A nanobody against a ChrR-like cupin domain-containing protein

The target is a ChrR-like cupin domain-containing protein from Actinomycetota, possibly a single domain of it, with this sequence: MIPSLEGWEIGRAQGIDWSPWGQEGNARAKVIGSADGYFVALVEADAGYRGTPHEHKYAEFFYLLAGQIRNQGQVLAAGDGYAAAAGSTHEDFEALTPSTYLSIFKI

The starting design is a nanobody (VHH) with this sequence: QLQLVESGGGLVQAGGSLRLSCTASGSSLYMGWFRQGPGKEREFVASIFSNGRSTYYVDSVKGRFTISRDNAKNTLYLQMNSLKSEDTAVYYCAAGNPEYSEEDWHWGKGTRVTVSS

Co-folded model of the target and the binder:
């Protein structure tokens, strides 16, 4: 008996090509899947990658798989993450080492 | 300096179909269609990621419109079926990075769609 996949998106990372992430050529991403306006991006960032300052229109979630990043003045290591509420300001994100992380956004 | 050029707009009777195209001068992770009806603010219609499968639609077009893209041609499509008069608008192609606000994205100049009853 095979369960229904109606409403599901299954992303197999090895079968997804990297696309540009950011504007500096120093990060890339795979979109694993999306639902209800949210999407899950697997991001690979070179050391020195910086996020663009912005205000969160919707909640944002993050989980660090490898490396170290600085986020809002806080250094995070593998296994760390955050949740940011809608309306919060994101002004400081930098990959301090080569880093791999999940980022979950709503557009 | 990503450039976006829409085409395919026109006059169509209610219940008809139309296919919009947008040719981009380069690749982009995220592309979408927006529209601005007479006297209204610009609103989101549909979007698609570079994987060609992760799509999102505003509720009013679900089941009638289909977004797709051809990455080899850097071209975004919107197939519009079962058109209604409320779909009358200028349709804009947009491309961007999810980290950026929409005002920082790249926008085409638009193509006009008029649905007559």
């Amino acid at each position: 008996m095979i369960p229904s996949l109606e409403g599901w998106e299954i992303g197999r990372a090895q079968g997804i090509d990297w696309s540009p992430w950011g504007q500096e050529g120093n990060a890339r991403a795979k979109v694993i899947g999306s639902a209800d306006g949210y999407f899950v991006a697997l991001v690979e960032a070179d050391a020195g990658y910086r996020g663009t300052p912005h205000e969160h229109k919707y909640a944002e979630f993050f989980y660090l798989l490898a490396g170290q990043i600085r986020n809002q003045g806080q250094v995070l290591a593998a296994g760390d993450g955050y949740a940011a509420a809608a309306g919060s300001t994101h002004e400081d994100f930098e990959a301090l080492t080569p880093s791999t992380y999940l980022s979950i956004f709503k557009i | 300096q990503l450039q976006l050029v829409e085409s395919g707009g026109g006059l169509v009777q209610a219940g008809g179909s139309l296919r919009l195209s947008c040719t981009a001068s380069g690749s982009s992770l995220y592309m979408g269609w927006f529209r601005q009806g007479p006297g209204k603010e610009r609103e989101f219609v549909a979007s698609i990621f570079s994987n060609g499968r992760s799509t999102y639609y505003v509720d009013s077009v679900k089941g009638r419109f289909t977004i797709s893209r051809d990455n080899a041609k850097n071209t975004l499509y919107l197939q519009m079926n079962s058109l209604k008069s409320e779909d009358t608008a200028v349709y804009y192609c947009a491309a961007g990075n999810p980290e950026y606000s929409e005002e920082d994205w790249h926008w085409g100049k638009g193509t006009r769609v008029t649905v007559s009853s």

All structures and effects on binding described here are predicted by computation, and none has been measured. Residues are numbered sequentially along each chain, not by an antibody scheme.

The starting design meets the target with all three complementarity-determining regions (CDRs). In CDR1, Leu29 lies against target Ser19, Trp21 and Val31, and Tyr30 rests on target Ile107. In CDR2, Phe49 covers a hydrophobic patch formed by target Val31, Phe39 and Ile107. Nearby, binder Ser50 hydrogen-bonds to target Ser19, Asn51 to the backbone of target Val31, and Ser54 to target Glu9, while Tyr56 leans on target Gly37. In CDR3, Pro98 meets target Phe39 and Ile107, Glu99 meets target Trp21 and Phe105, and Tyr100 lies against target Gln23 and Thr52. Each design below is made from the best design so far, called the template, and is ranked against it.

Design 1. Y30R in CDR1 and Y100R in CDR3 are together predicted to be advantageous. Arg30 rests on target Ile107, as the tyrosine does. Position 100 gives up its contacts with target Gln23 and Thr52, including a hydrogen bond to the threonine. The arginine instead lies against target His54, hydrogen-bonds to it and forms a salt bridge with target Glu60. Elsewhere, binder Leu29 gains contact with target Ala29, and binder Arg53 bonds to the backbone of target Ile10. The new polar contacts are a plausible source of the gain, but this design cannot divide the credit between the replacements. Both are carried into the new template.

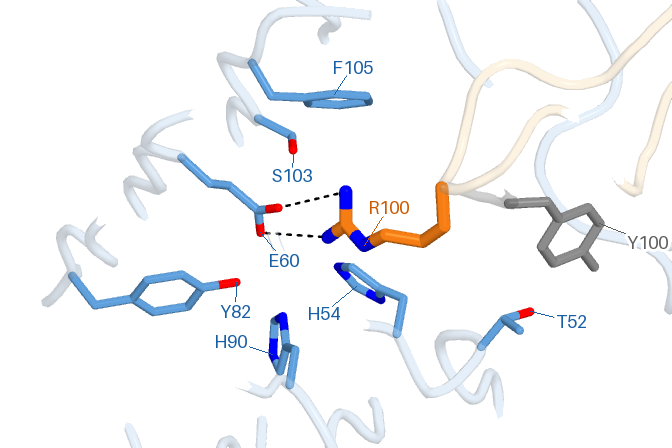
Y100R is shown near target Thr52, His54, Glu60 and Phe105, with the old side chain in gray, the new one in orange and the target's residues in blue. Throughout, dashed lines are the polar contacts of just the one model drawn; some don't hold up in repeat predictions, and the text doesn't count them.

Design 2. With R100K, the modelled interaction gets weaker. Lysine makes none of the arginine's contacts with target His54 and Glu60 and settles against target Gln23, while binder Tyr56 loses target Gly37. A positive charge alone apparently cannot stand in for the flat guanidinium group, which can pack and hydrogen-bond at once. The template keeps Arg100.

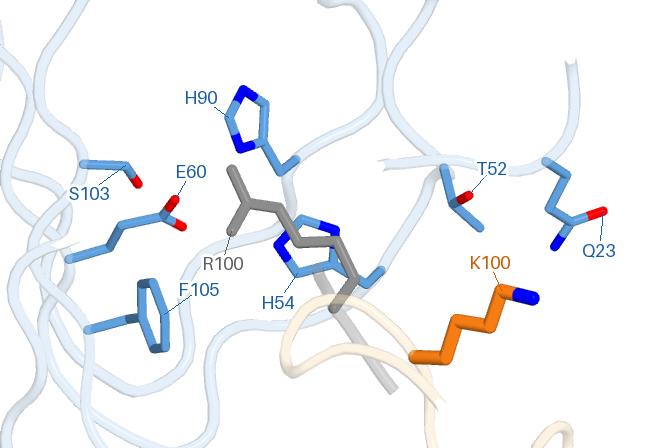
R100K is shown with target Gln23, His54, Glu60 and Phe105.

Design 3. F49H and S54Y, both in CDR2, give what is expected to be a far weaker binder. In the template, Phe49 covers the hydrophobic patch and Ser54 hydrogen-bonds to target Glu9 and Ser34. The variant cannot be placed reliably on the target, so its contacts are unknown. Histidine may be too polar for the patch, and tyrosine may be too large for the serine's place, but the two effects cannot be separated. Neither replacement is kept.

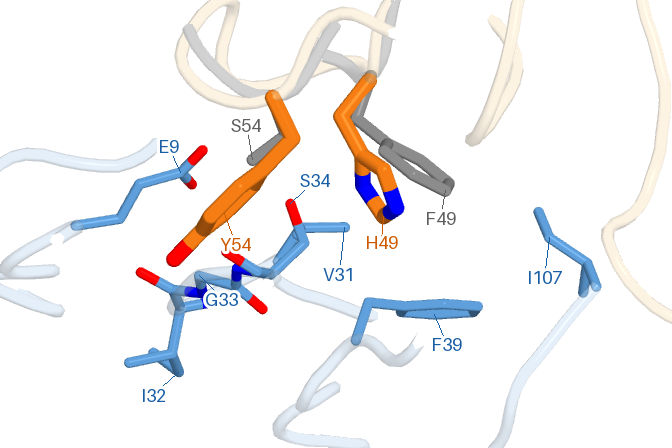
F49H and S54Y are laid onto the template's pose, beside target Glu9, Val31, Ser34, Phe39 and Ile107.

Design 4. S54N on its own is predicted to be severely damaging. No dependable binding arrangement emerges to show what becomes of the serine's bonds to target Glu9 and Ser34. Asparagine can also form hydrogen bonds, so the likely problem is size or geometry: a short hydroxyl may fit against these strand residues where a longer amide does not. Ser54 stays.

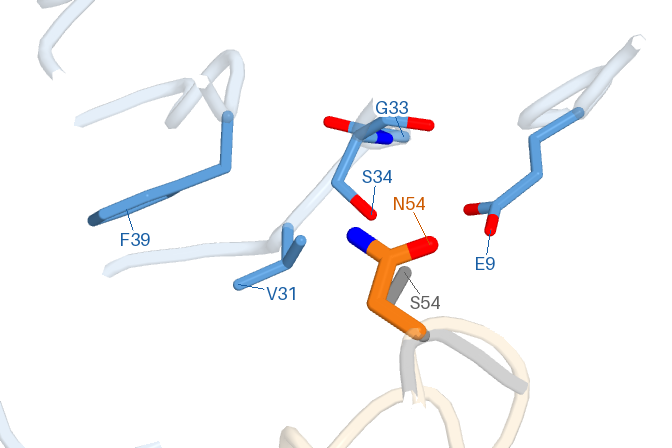
S54N is laid onto the template's pose, near target Glu9, Gly33 and Ser34.

Design 5. When R30N in CDR1 is combined with E99Y in CDR3, the modelled interaction gets much weaker. In the template, Arg30 touches target Ile107, while Glu99 lies against target Trp21, Gly22 and Tyr49 and hydrogen-bonds to that tyrosine. The variant's position on the target is uncertain. Asparagine might fall short of the isoleucine, or the new ring might crowd the target loop around Trp21, but neither can be blamed individually. The template is unchanged.

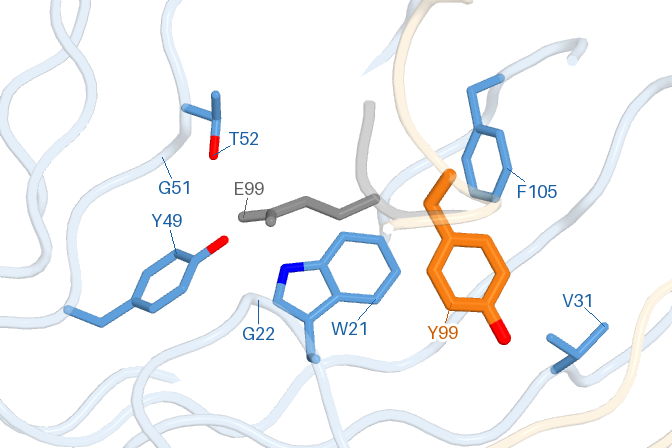
E99Y is shown with target Trp21, Gly22, Tyr49 and Phe105.

Design 6. R100Q is predicted to be tolerated, with essentially no change in binding. Glutamine only grazes target Gln23 and lacks the arginine's contacts with target His54 and Glu60, while binder Tyr56 gains contact with target Ile107. The contacts do not readily explain why glutamine holds level when lysine does not. The result does caution against treating the salt bridge as indispensable. With no gain from the replacement, the template retains Arg100.

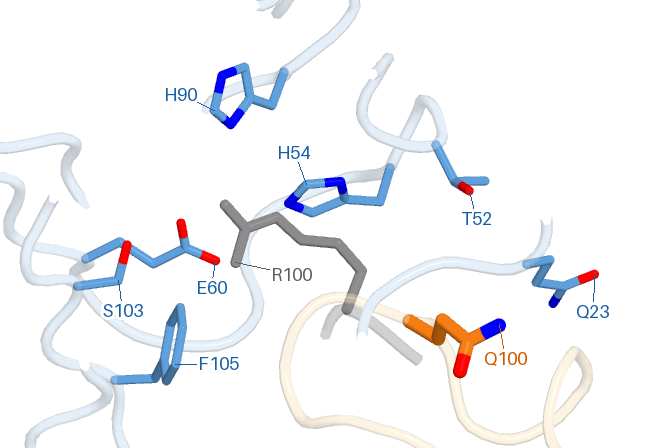
R100Q is shown with target Gln23, Thr52, His54 and Glu60.

Design 7. The design carrying N97H in CDR3 is expected to be a weaker binder. Asn97 hydrogen-bonds to the backbone of target Gly22, whereas histidine merely rests against that residue. Binder Pro98 gains contact with target Trp21, evidently without making up the difference. A glycine offers little besides its backbone, so a well-placed amide probably suits it better than a ring does. Asn97 is retained.

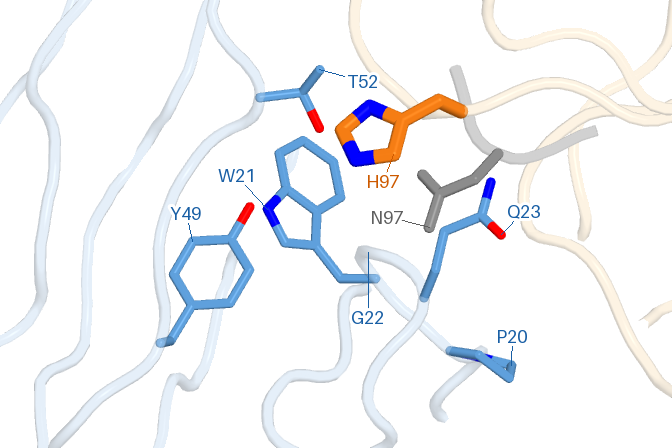
N97H is shown beside target Pro20, Trp21, Gly22 and Gln23.

Design 8. N51I in CDR2 is predicted to be highly damaging. Asn51 both touches target Val31 and hydrogen-bonds to its backbone, and the isoleucine variant yields no trustworthy model of the complex. A hydrophobic residue may look like a natural partner for valine, but its side chain cannot satisfy a polar backbone group, which is a likely reason for the loss. The replacement is dropped.

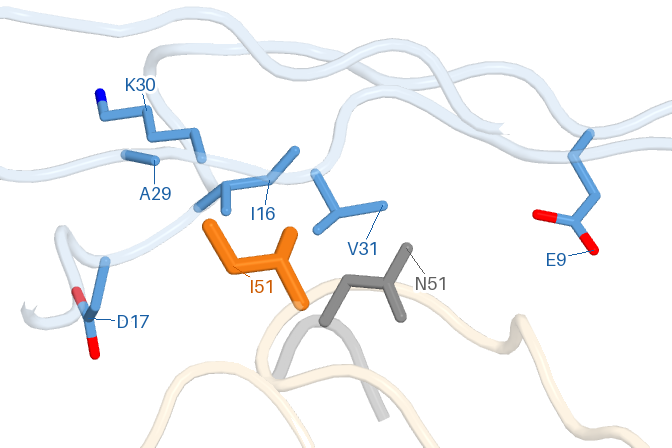
N51I is laid onto the template's pose, near target Ala29, Lys30 and Val31.

Design 9. F49Y makes the modelled interaction weaker. It adds only a hydroxyl to the ring that covers target Val31, Phe39 and Ile107, yet the variant has no well-defined placement. The cause can only be inferred: a hydroxyl in this nonpolar patch may lack either room or a hydrogen-bonding partner. Phe49 remains in the template.

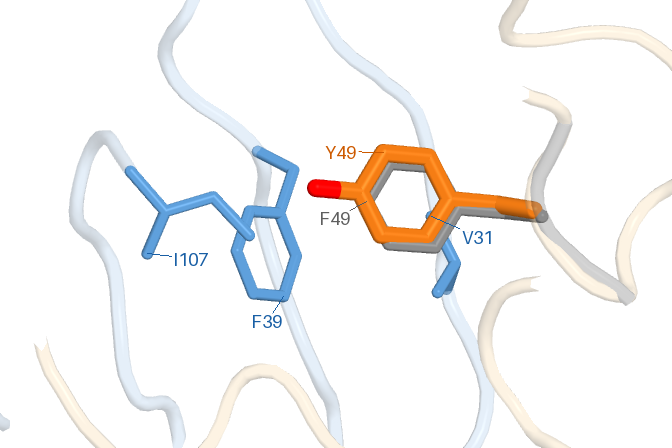
F49Y is shown with target Val31, Phe39 and Ile107.

Design 10. With E99P in CDR3, the design is expected to be a far stronger binder. The glutamate's contacts with target Trp21, Gly22 and Tyr49 disappear, and proline itself only brushes target Ile107. The gains appear in its neighbours: binder Asn97 forms a backbone-to-backbone hydrogen bond with target Gly22, and Pro98 settles against target Trp21 and Phe105. Meanwhile, binder Leu29 loses target Ala29, and Tyr56 loses its hydrogen bond to target Ser34 and its contact with Gly37. Proline restricts the backbone and may hold CDR3 in a shape that fits the target. Removing a charge from beside aromatic residues may also help. This design becomes the template.

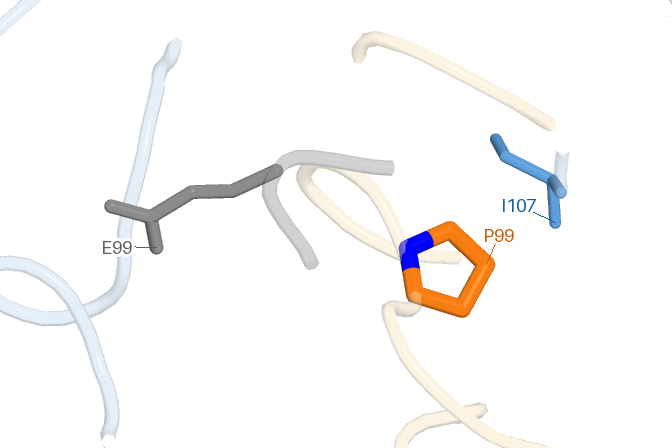
E99P is shown near target Ile107, with the previous binder laid onto the new pose.

Design 11. R30E in CDR1 and S54A in CDR2 are jointly predicted to be very damaging. Glu30 makes no lasting contact where arginine meets target Ile107. Ala54 touches target Phe39 but cannot make the serine's hydrogen bond to target Glu9. The surrounding contacts also rearrange: binder Asn51 leaves the backbone of target Val31 to bond with target Glu9 and Ser34, Phe49 loses target Val31, and Ser50 loses its bond to target Ser19. A new bond from the backbone of binder Pro98 to target Gln23 does not compensate. The pattern suggests that CDR2 slips out of position, though either replacement could contribute. Neither is carried forward.

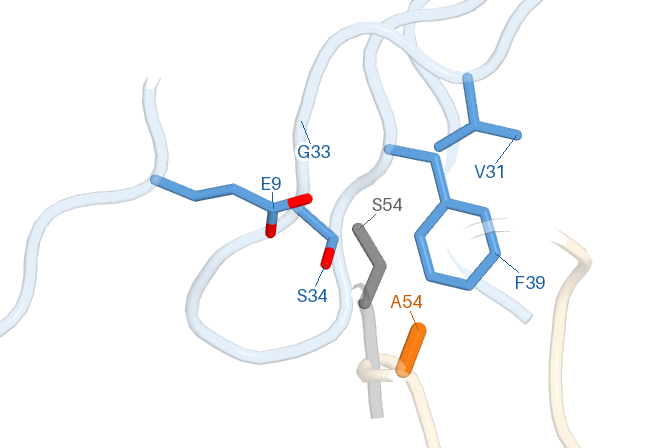
S54A is shown with target Glu9, Val31, Ser34 and Phe39.

Design 12. The modelled interaction gets far weaker with N51V. Valine has no side-chain group to reproduce the asparagine's hydrogen bond to the backbone of target Val31, and the way this variant would sit is unresolved. Since valine and the larger isoleucine both fare badly, the missing amide or their shared branching near the backbone is a likelier cause than bulk alone. Asn51 stays.

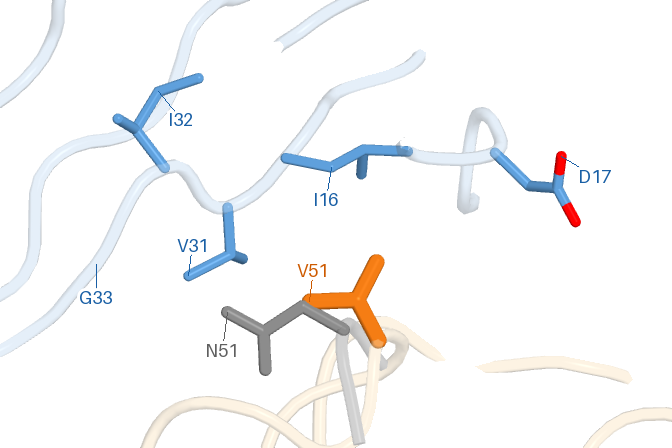
N51V is laid onto the template's pose, near target Val31, Ile32 and Gly33.

Design 13. R53V in CDR2 is predicted to be advantageous. Arg53 hydrogen-bonds to the backbone of target Ile10, whereas valine makes only glancing contact with target Glu9. Binder Tyr56 regains its hydrogen bond to target Ser34. The valine's own contacts do not explain the gain, although ordering a long, flexible arginine may cost more than its hydrogen bond returns. Val53 joins the template.

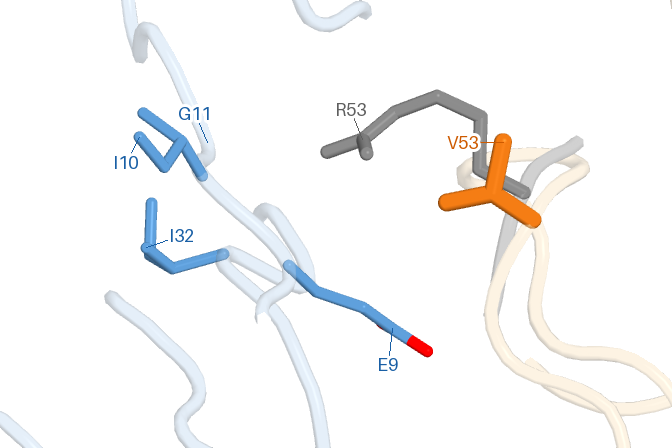
R53V is shown with target Glu9, Ile10, Gly11 and Ile32.

Design 14. R100L gives what is expected to be a weaker binder. In this template, Arg100 lies against target His54 and Phe105, hydrogen-bonds to the histidine and pairs with target Glu60. Leucine finds no consistent partner. Binder Tyr56 loses its bond to target Ser34, and the backbone bond to target Gly22 passes from binder Asn97 to Pro98. New contacts of binder Leu29 with target Ala29 and of Pro99 with target Trp21 do not offset the loss. A purely hydrophobic side chain seems poorly matched to this partly polar site, and Arg100 is kept.

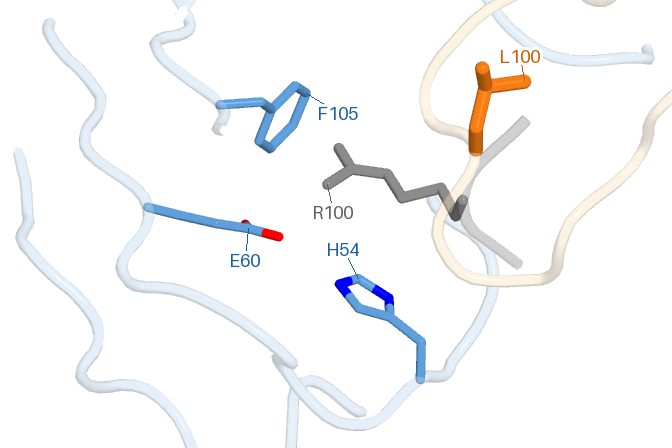
R100L is shown with target His54, Glu60 and Phe105.

Design 15. P98G in CDR3 is predicted to be damaging. The proline ring lies against target Trp21 and Phe105, while glycine holds no stable contact. Binder Pro99 takes up both aromatic partners without restoring the template's standing. Glycine removes nonpolar surface and loosens the backbone, and either effect could account for the result. The template keeps Pro98.

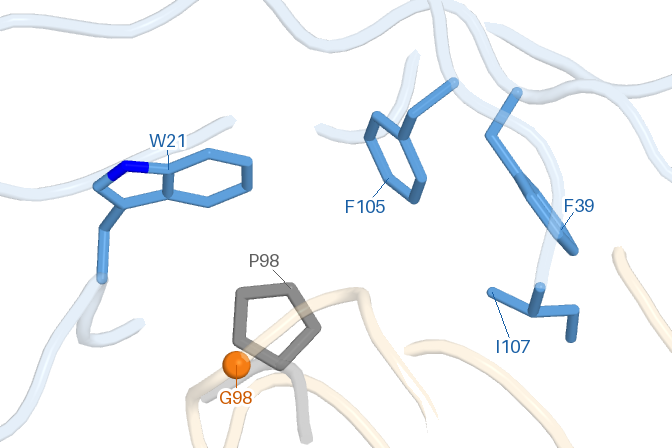
P98G is shown with target Trp21, Phe39, Phe105 and Ile107.

Design 16. With R30Y, which returns this CDR1 position to its starting residue, the modelled interaction gets stronger. Both side chains rest on target Ile107, but an aromatic ring is plausibly the better partner for a hydrophobic residue. Binder Pro99 and Trp105 now also close against that isoleucine, and binder Asp104 meets target Thr52, although Tyr56 loses its bond to target Ser34. The result suggests that Y100R supplies the gain in design 1, with the caveat that the surrounding sequence now differs. Tyr30 is adopted.

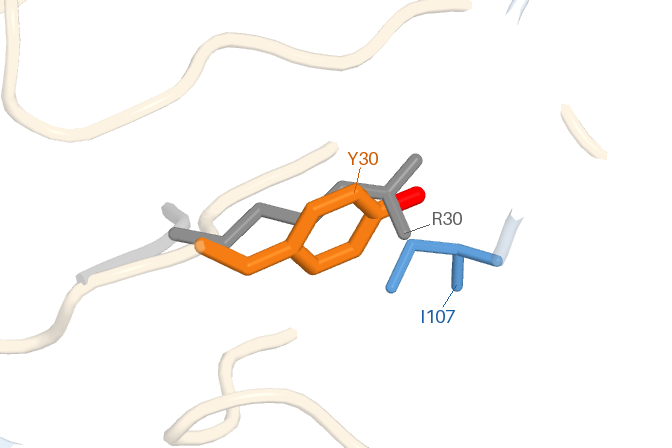
R30Y is shown beside target Ile107.

The best of the series is design 16, which differs from the start by R53V, E99P and Y100R. Its interface is modelled with confidence, and it is expected to be a far stronger binder than the starting design. Its sequence is: QLQLVESGGGLVQAGGSLRLSCTASGSSLYMGWFRQGPGKEREFVASIFSNGVSTYYVDSVKGRFTISRDNAKNTLYLQMNSLKSEDTAVYYCAAGNPPRSEEDWHWGKGTRVTVSS

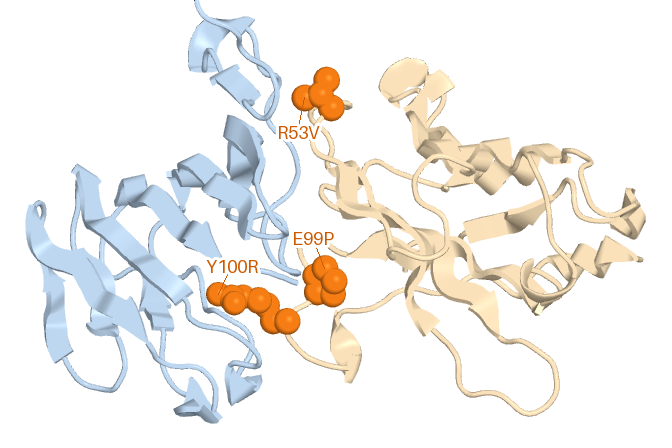
The whole final complex is shown with the target in pale blue, the binder in pale orange and the side chains from R53V, E99P and Y100R as orange spheres.

The predictions favor a binder that covers the target's hydrophobic surface, made of Trp21, Val31, Phe39, Phe105 and Ile107, with nonpolar and aromatic side chains. Binder Leu29, Tyr30, Phe49 and Pro98 provide much of this cover, helped by Pro99 and Trp105. Phenylalanine is preferred to tyrosine at position 49, and tyrosine to arginine at position 30. Proline is preferred to glycine at 98 and strongly preferred to glutamate at 99, where it probably acts by shaping the loop.

Around this surface, the predictions favor compact polar side chains on the binder: Asn51 for the backbone of target Val31, Ser54 for target Glu9 and Ser34, and Asn97 beside target Gly22. At binder position 100, arginine engages target His54 and Glu60, although glutamine does about as well in the template where it is tried. At position 53, valine is preferred to arginine despite making less contact. The replacements to avoid are branched hydrophobic residues at 51, larger side chains at 54, more polar rings at 49, histidine at 97, glycine at 98, and lysine or leucine at 100.